Scientist: The target is an IPExxxVDY family protein from Cytophagales: MKRSRLLVDYEFDFTLMALLSPLREYKLAWYINQLLHIRLVKEKDIQLNFTNQPNLCISNYIFATEHSILRLLKNRSVGDEEQGFLLPELKQFDYLIMLQGEGDFFDKEELPAVLKNIPTVEFVKPVEVNDLKSKENLIF

The starting antibody Fv, numbered sequentially along each chain, is: VH: QVQLLESGAVLARPGTSVKISCKASGFNIKYYYMHWVKQRPGQGLEWIGGNLAKFDETMYDPKFQGRVTITADTSTSTVFMELSSLRSEDTAVYYCARLGPLKKQYWGQGTLVTVSS VL: DIQMTQSPSSLSASVGDRVTITCKASQDILKALSWYQQKPEKAPKSLIYYADRLKDGVPSRFSGSGSGTDYTLTISSLQPEDFATYYCLQTFGYLPTFGGGTKVEIK

Folding the sequences together gives this model.
Amino acid sequence: MKRSRLLVDYEFDFTLMALLSPLREYKLAWYINQLLHIRLVKEKDIQLNFTNQPNLCISNYIFATEHSILRLLKNRSVGDEEQGFLLPELKQFDYLIMLQGEGDFFDKEELPAVLKNIPTVEFVKPVEVNDLKSKENLIF
Amino acid sequence: QVQLLESGAVLARPGTSVKISCKASGFNIKYYYMHWVKQRPGQGLEWIGGNLAKFDETMYDPKFQGRVTITADTSTSTVFMELSSLRSEDTAVYYCARLGPLKKQYWGQGTLVTVSS
Amino acid sequence: DIQMTQSPSSLSASVGDRVTITCKASQDILKALSWYQQKPEKAPKSLIYYADRLKDGVPSRFSGSGSGTDYTLTISSLQPEDFATYYCLQTFGYLPTFGGGTKVEIK
Repeated sequence: MKRSRLLVDYEFDFTLMALLSPLREYKLAWYINQLLHIRLVKEKDIQLNFTNQPNLCISNYIFATEHSILRLLKNRSVGDEEQGFLLPELKQFDYLIMLQGEGDFFDKEELPAVLKNIPTVEFVKPVEVNDLKSKENLIF
Repeated sequence: QVQLLESGAVLARPGTSVKISCKASGFNIKYYYMHWVKQRPGQGLEWIGGNLAKFDETMYDPKFQGRVTITADTSTSTVFMELSSLRSEDTAVYYCARLGPLKKQYWGQGTLVTVSS
Repeated sequence: DIQMTQSPSSLSASVGDRVTITCKASQDILKALSWYQQKPEKAPKSLIYYADRLKDGVPSRFSGSGSGTDYTLTISSLQPEDFATYYCLQTFGYLPTFGGGTKVEIK
């Protein structure tokens, strides 16, 4: 099913960051948990099927409250043979951090500095979601 | 808007138990470690333990292991600390707190527990 | 278990003095360090979080610095209301550890 023009009116009201890091995802989640005092938990892989990227399988860790969801997302598909990216225009980044909602556990402006301080996190790039061609891929 | 409101002062005899409470408003305690901190008169702050209700996890400083029980009731947004076999050195103010490295850190007003010897 | 060594344990100072208090952690705490002020019979009041970020409403004469294992609280010009006890607190992970405290007294 093709995502329609109605999604153009969707407001992307979440905070997005891209991370460059050789850390395994469980270790990155562990650091985030230690530093933000939250509990990211591995959840079932996100299965996505776009016309130009069938069978996209995205590994994720989630922490959710009534008002907020924080996700650690692996940008490269983990399914068959490394066939794609959740955000292809950011393929050089290993991970995405997505905060949706109020963020009742921390203020969103605090997040970049915390992530940059994690050992072997090489870059943290705040991402303007509305500039992404693939932004519709972030609607789960 | 966030408030941690502790129960009132307690006078207790040696060898008995006390249970004090901390009611949180402005956030859901289920998702955060809630800590208890001891301060004897004229002395420093000493961590006792903490509870994360979502995962039913409780951690204690070894100095308090075996005498302290920390529990939570998420339906009433309340954390409890029970201290048993009371001694004179247990006379202290006990704080509940939400701690963390970032801006959202909150403290209760403290509960004075006096153990008469 | 992360140990925090705070120094000095006490100091005497005059209004207008520059005051420096240090905390040393037994391992890297990745700037997960807070500074608290406590006056008699009051709960601790947060001054500095994440090593160097000033809490809203805290006067700019307070500042924090440091990384890794070594952290410092500085009061650039001590005021009468700053005579209190100061604590560092590390919160890397779920097992917080307080420094021993520094009592700042009027000379």

Colleague: All structures and outcomes here are computed predictions rather than measurements.

Scientist: The first step changes heavy tyrosine 33 to tryptophan in CDR-H1 and heavy arginine 98 to histidine in CDR-H3. What happens?

Colleague: The pair is predicted to be harmless, leaving the start as our baseline. Heavy Tyr33 grazes target Arg39, whereas tryptophan grazes target His37. Histidine gives up only marginal contacts with target Asp104 and Phe105.

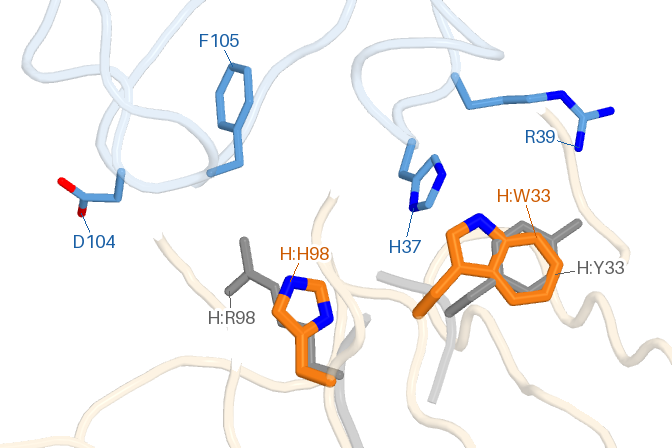
Heavy tyrosine 33 to tryptophan and arginine 98 to histidine, with old side chains gray, new ones orange, and target His37, Arg39, Asp104 and Phe105 blue. These views use one predicted model apiece and draw its polar contacts as dashes; the text follows the consensus of the predictions, so the two can differ.

Scientist: And heavy tyrosine 33 to serine, with heavy proline 101 to arginine in CDR-H3?

Colleague: That underperforms badly in silico, with no reliable binding pose. Heavy Pro101 normally rests against target Leu35 and His37, where a long, charged arginine may fit poorly, though serine could share the blame.

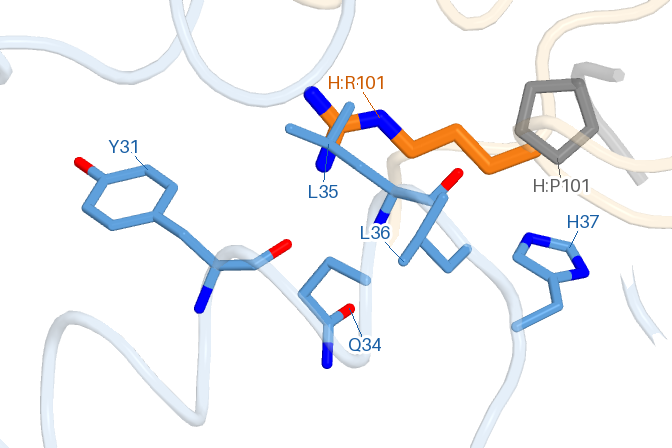
Heavy proline 101 to arginine, overlaid on the baseline pose near target Leu35 and His37.

Scientist: What about heavy glycine 100 to aspartate in CDR-H3 and light tyrosine 50 to glycine in CDR-L2?

Colleague: They are predicted to be very harmful, and the antibody cannot be placed confidently. Glycine removes the light Tyr50 side chain that covers target Val114 and hydrogen-bonds to Asn117. Aspartate may also bury a charge near target His37.

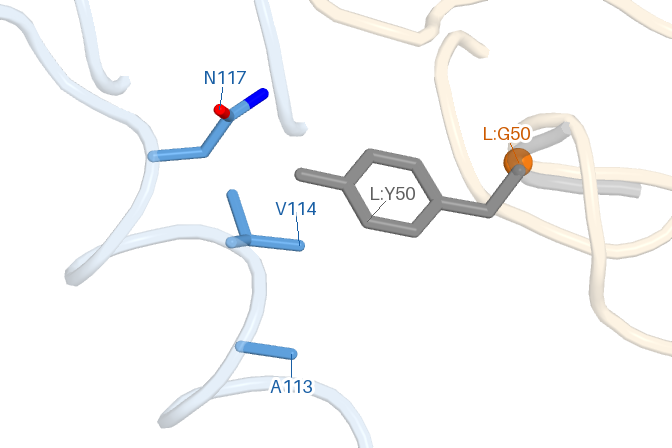
Light tyrosine 50 to glycine, overlaid on the baseline pose near target Val114 and Asn117.

Scientist: Suppose we change heavy glycine 100 to alanine and, in CDR-L3, light threonine 91 to valine?

Colleague: That ties in silico, so the baseline stays. Alanine skims target His37 as glycine does. Valine keeps threonine's packing and hydrogen bond with that histidine, since the bond uses the light chain's backbone.

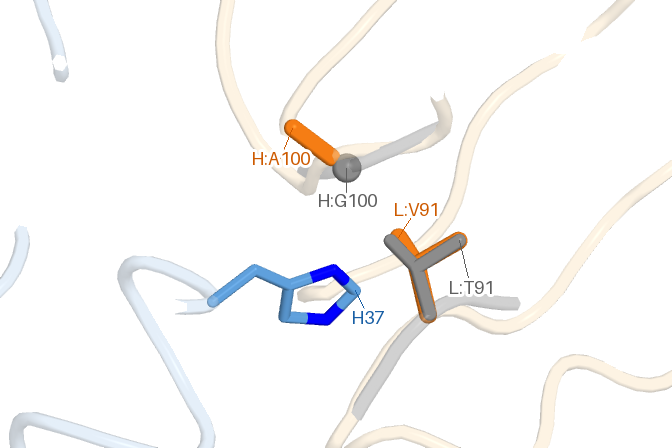
Light threonine 91 to valine and heavy glycine 100 to alanine beside target His37.

Scientist: How about heavy phenylalanine 55 to glycine in CDR-H2, with light phenylalanine 92 to leucine and tyrosine 94 to phenylalanine in CDR-L3?

Colleague: The trio is predicted to be harmless, but is not kept. Heavy position 55 lets go of target Arg39 and Val41. Light Leu92 retains target Leu35 but loses Trp30, Tyr31 and Gln34. Light Phe94 meets target His37, giving up Asn33 and a hydrogen bond to the Ile38 backbone. The contacts don't explain this tolerance.

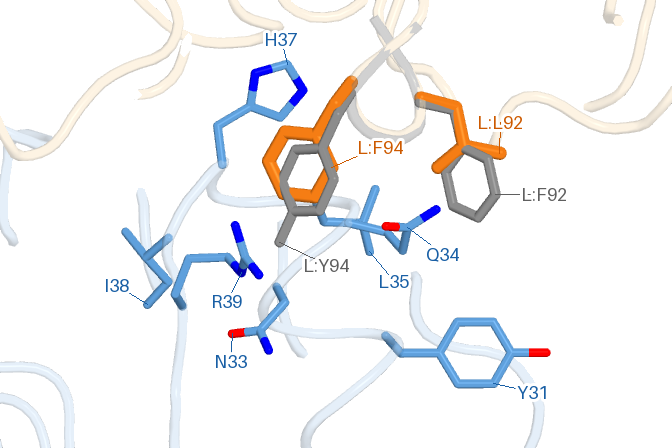
Light tyrosine 94 to phenylalanine and phenylalanine 92 to leucine near target Asn33, Leu35 and His37.

Scientist: What of heavy leucine 102 to phenylalanine in CDR-H3 and light glycine 93 to tyrosine in CDR-L3?

Colleague: This step underperforms in silico. Heavy Phe102 keeps target Phe106 and Val114 while trading Glu110 for Leu36. Light Tyr93 loses glycine's backbone hydrogen bonds to target Gln34 and His37, although light Phe92 gains one to that glutamine. Glycine may allow a loop shape that tyrosine resists.

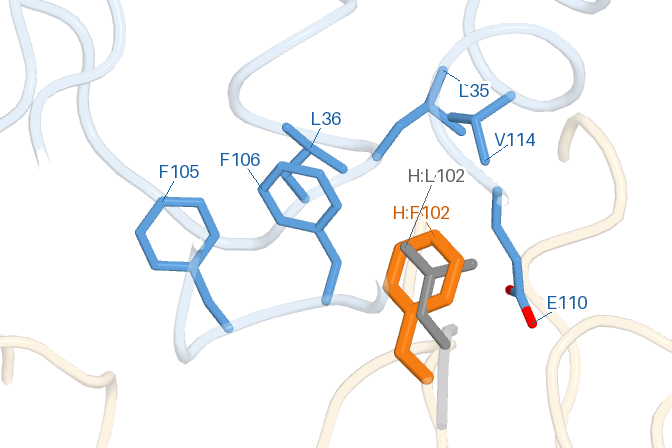
Heavy leucine 102 to phenylalanine among target Leu36, Phe106, Glu110 and Val114.

Scientist: And heavy tyrosine 32 to lysine in CDR-H1, heavy phenylalanine 55 to arginine, and light tyrosine 94 to lysine?

Colleague: Together they are predicted to be severely harmful, and no trustworthy pose emerges. Three contacting rings become positive charges, including heavy Tyr32, which lies against target Phe105. Lost packing and repulsion from target Arg39 are plausible causes.

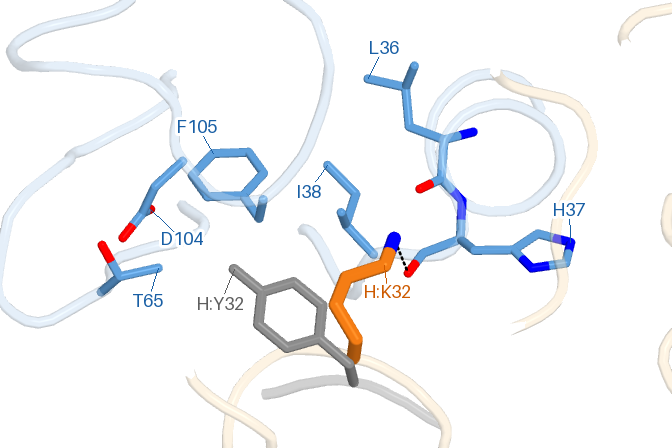
Heavy tyrosine 32 to lysine near target Asp104 and Phe105.

Scientist: Take three heavy changes: tyrosine 31 to isoleucine in CDR-H1, phenylalanine 55 to leucine, and lysine 104 to arginine in CDR-H3.

Colleague: The baseline outperforms that in silico. Heavy Ile31 keeps target Thr65 but loses Phe63 and Glu66, and heavy Leu55 loses target Val41. Heavy Arg104 still bonds to the target's Asp104 backbone but leaves Phe106. Heavy Asn28 also loses its hydrogen bond to target Glu66, so small losses may accumulate.

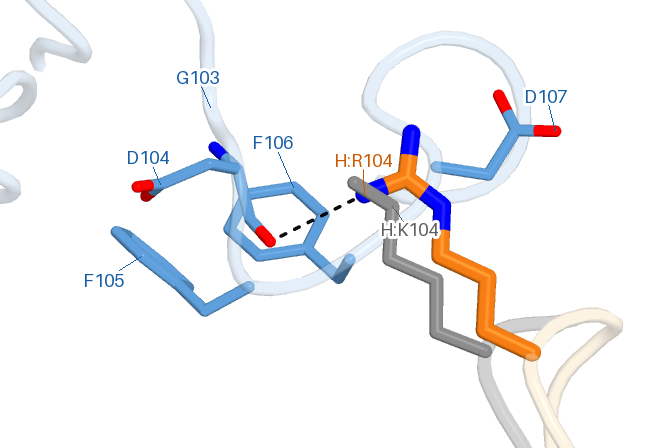
Heavy lysine 104 to arginine beside target Asp104 and Phe106.

Scientist: What about heavy arginine 98 to tyrosine, with light tyrosine 49 to lysine in the framework?

Colleague: That is predicted to be harmful. Both positions only brush the target before and after, so the cost may be indirect: heavy Lys103 loses its salt bridge to target Asp107, and light Leu30 its backbone bond to target Asn117.

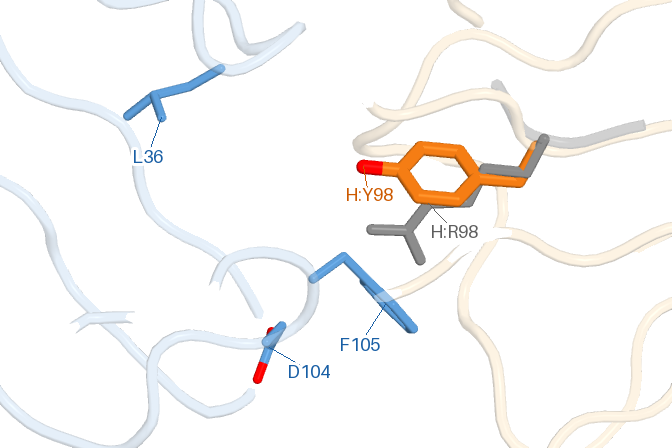
Heavy arginine 98 to tyrosine near target Asp104 and Phe105.

Scientist: And light tyrosine 94 to phenylalanine with proline 96 to leucine, both in CDR-L3?

Colleague: This pair outperforms the baseline in silico and replaces it. Without its hydroxyl, light Phe94 loses the bond to target Ile38 but extends its packing from Asn33 to Gln34 and His37. Light Leu96 just reaches target His37, unlike proline, and heavy Tyr33 now settles there too. Closer packing around that histidine may explain the gain.

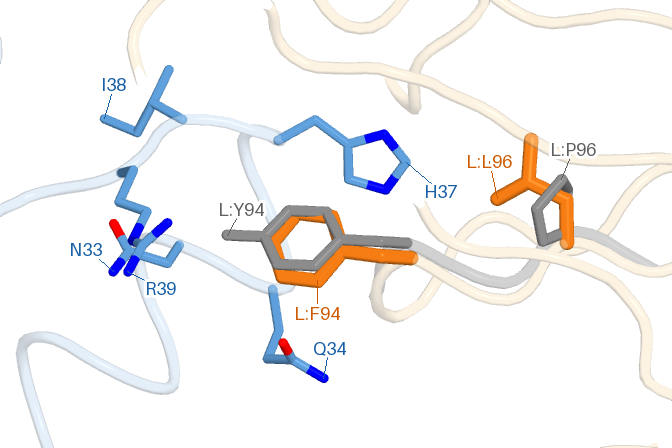
Light tyrosine 94 to phenylalanine and proline 96 to leucine near target Asn33, Gln34 and His37.

Scientist: From there, heavy tyrosine 32 to histidine and glycine 100 to alanine?

Colleague: The step is predicted to be helpful, and both changes carry forward. Heavy His32 keeps a ring against target Phe105 but loses Asp104. Alanine makes no lasting contact, and heavy Lys104 loses its bond to target Asp104. The contacts leave the gain unexplained.

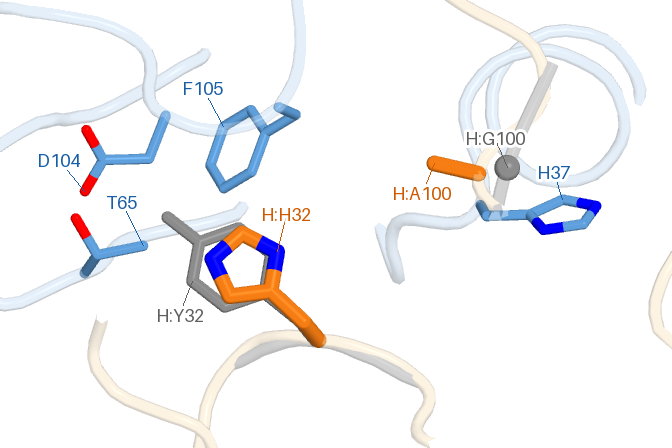
Heavy tyrosine 32 to histidine and glycine 100 to alanine near target His37 and Phe105.

Scientist: How about heavy lysine 104 to histidine and glutamine 105 to arginine in CDR-H3, plus light threonine 91 to valine?

Colleague: In silico this outperforms the baseline, and all three are kept. Light Val91 retains the backbone bond to target His37 and adds packing there. Heavy His104 sheds lysine's glancing contacts, and heavy position 105 stays off the target. Valine appeared in a neutral step earlier, so the credit is uncertain.

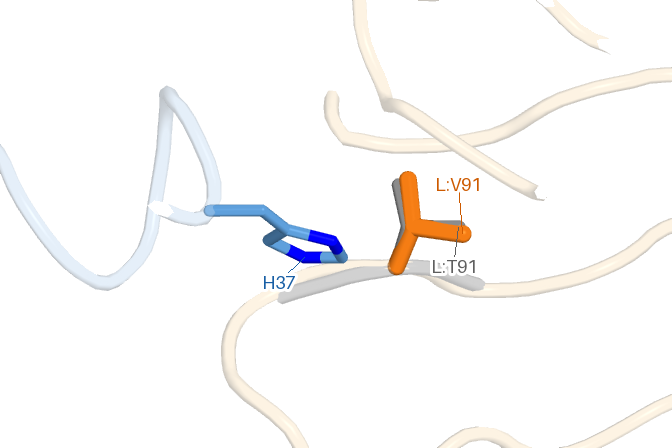
Light threonine 91 to valine beside target His37.

Scientist: What about heavy tyrosine 33 to valine and leucine 102 to phenylalanine?

Colleague: It underperforms by a wide margin in silico. Heavy Val33 loses tyrosine's contact with target His37, perhaps being too short. Heavy Phe102 keeps target Val114 but swaps Phe106 for Leu36, while heavy Pro101 slips off target Leu35.

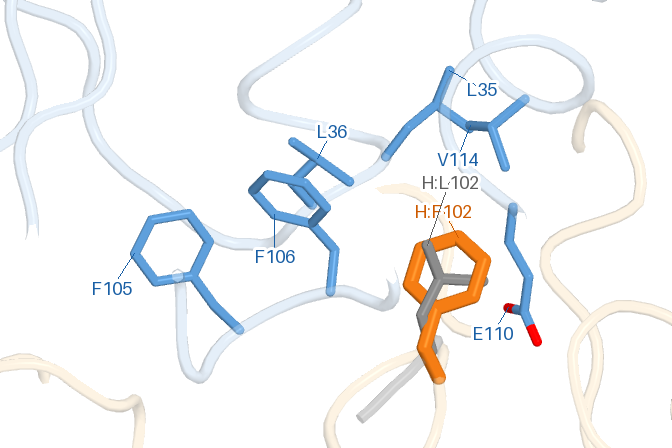
Heavy leucine 102 to phenylalanine near target Leu35, Leu36, Phe106 and Val114.

Scientist: And heavy alanine 100 to leucine with light phenylalanine 94 to serine?

Colleague: That is predicted to be harmless, so the baseline stands. Serine abandons the ring's contacts with target Asn33, Gln34 and His37, while leucine reaches target Phe105, which alanine does not. The effects may cancel.

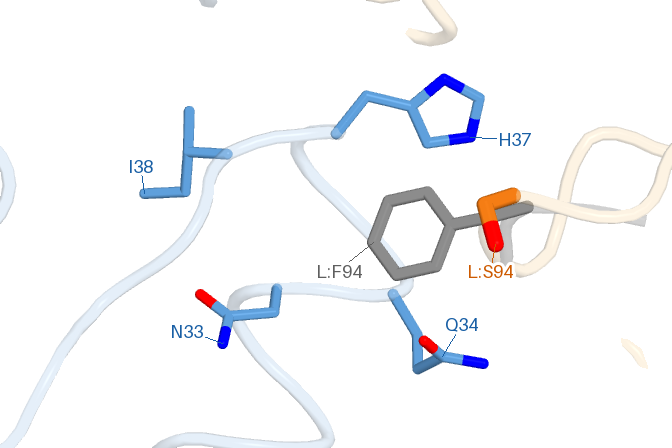
Light phenylalanine 94 to serine near target Asn33, Gln34 and His37.

Scientist: Which design is best overall?

Colleague: The one carrying heavy His32, Ala100, His104 and Arg105 with light Val91, Phe94 and Leu96. It far outperforms the start in silico, with a confidently modelled interface: VH: QVQLLESGAVLARPGTSVKISCKASGFNIKYHYMHWVKQRPGQGLEWIGGNLAKFDETMYDPKFQGRVTITADTSTSTVFMELSSLRSEDTAVYYCARLAPLKHRYWGQGTLVTVSS VL: DIQMTQSPSSLSASVGDRVTITCKASQDILKALSWYQQKPEKAPKSLIYYADRLKDGVPSRFSGSGSGTDYTLTISSLQPEDFATYYCLQVFGFLLTFGGGTKVEIK

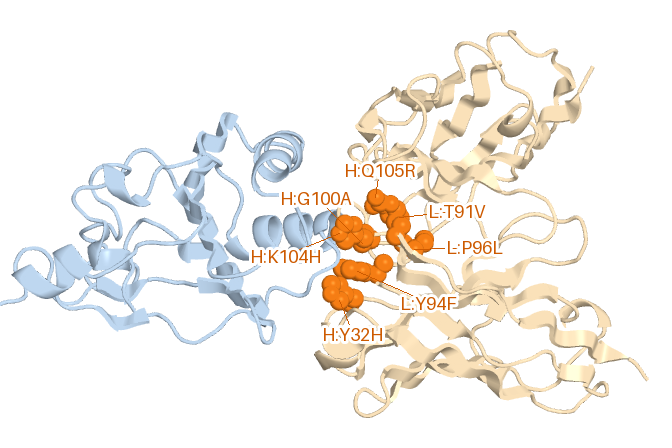
The final complex, target pale blue and binder pale orange, with side chains that differ from the start as orange spheres.

Scientist: So what does this target want from a binder?

Colleague: The predictions favor surrounding target His37 with rings and nonpolar side chains: heavy Tyr33 and Pro101, and light Val91 and Phe94, with backbone hydrogen bonds from light Val91 and Gly93. Hydrophobic light Leu30 and Phe92 cover target Tyr31 and Leu35, heavy Leu102 and light Tyr50 cover target Val114, and rings at heavy positions 31 and 32 meet target Thr65 and Phe105. Complementary charges complete the interface, with heavy Glu57, heavy Lys103 and light Arg53 pairing with target Arg39, Asp107 and Glu110, respectively.

They disfavor combinations that shrink heavy Tyr33 or light Tyr50, enlarge heavy Leu102 or light Gly93, or put charges at heavy positions 100 and 101 or in place of contacting rings. Every step combines changes, so each single-position preference remains an inference.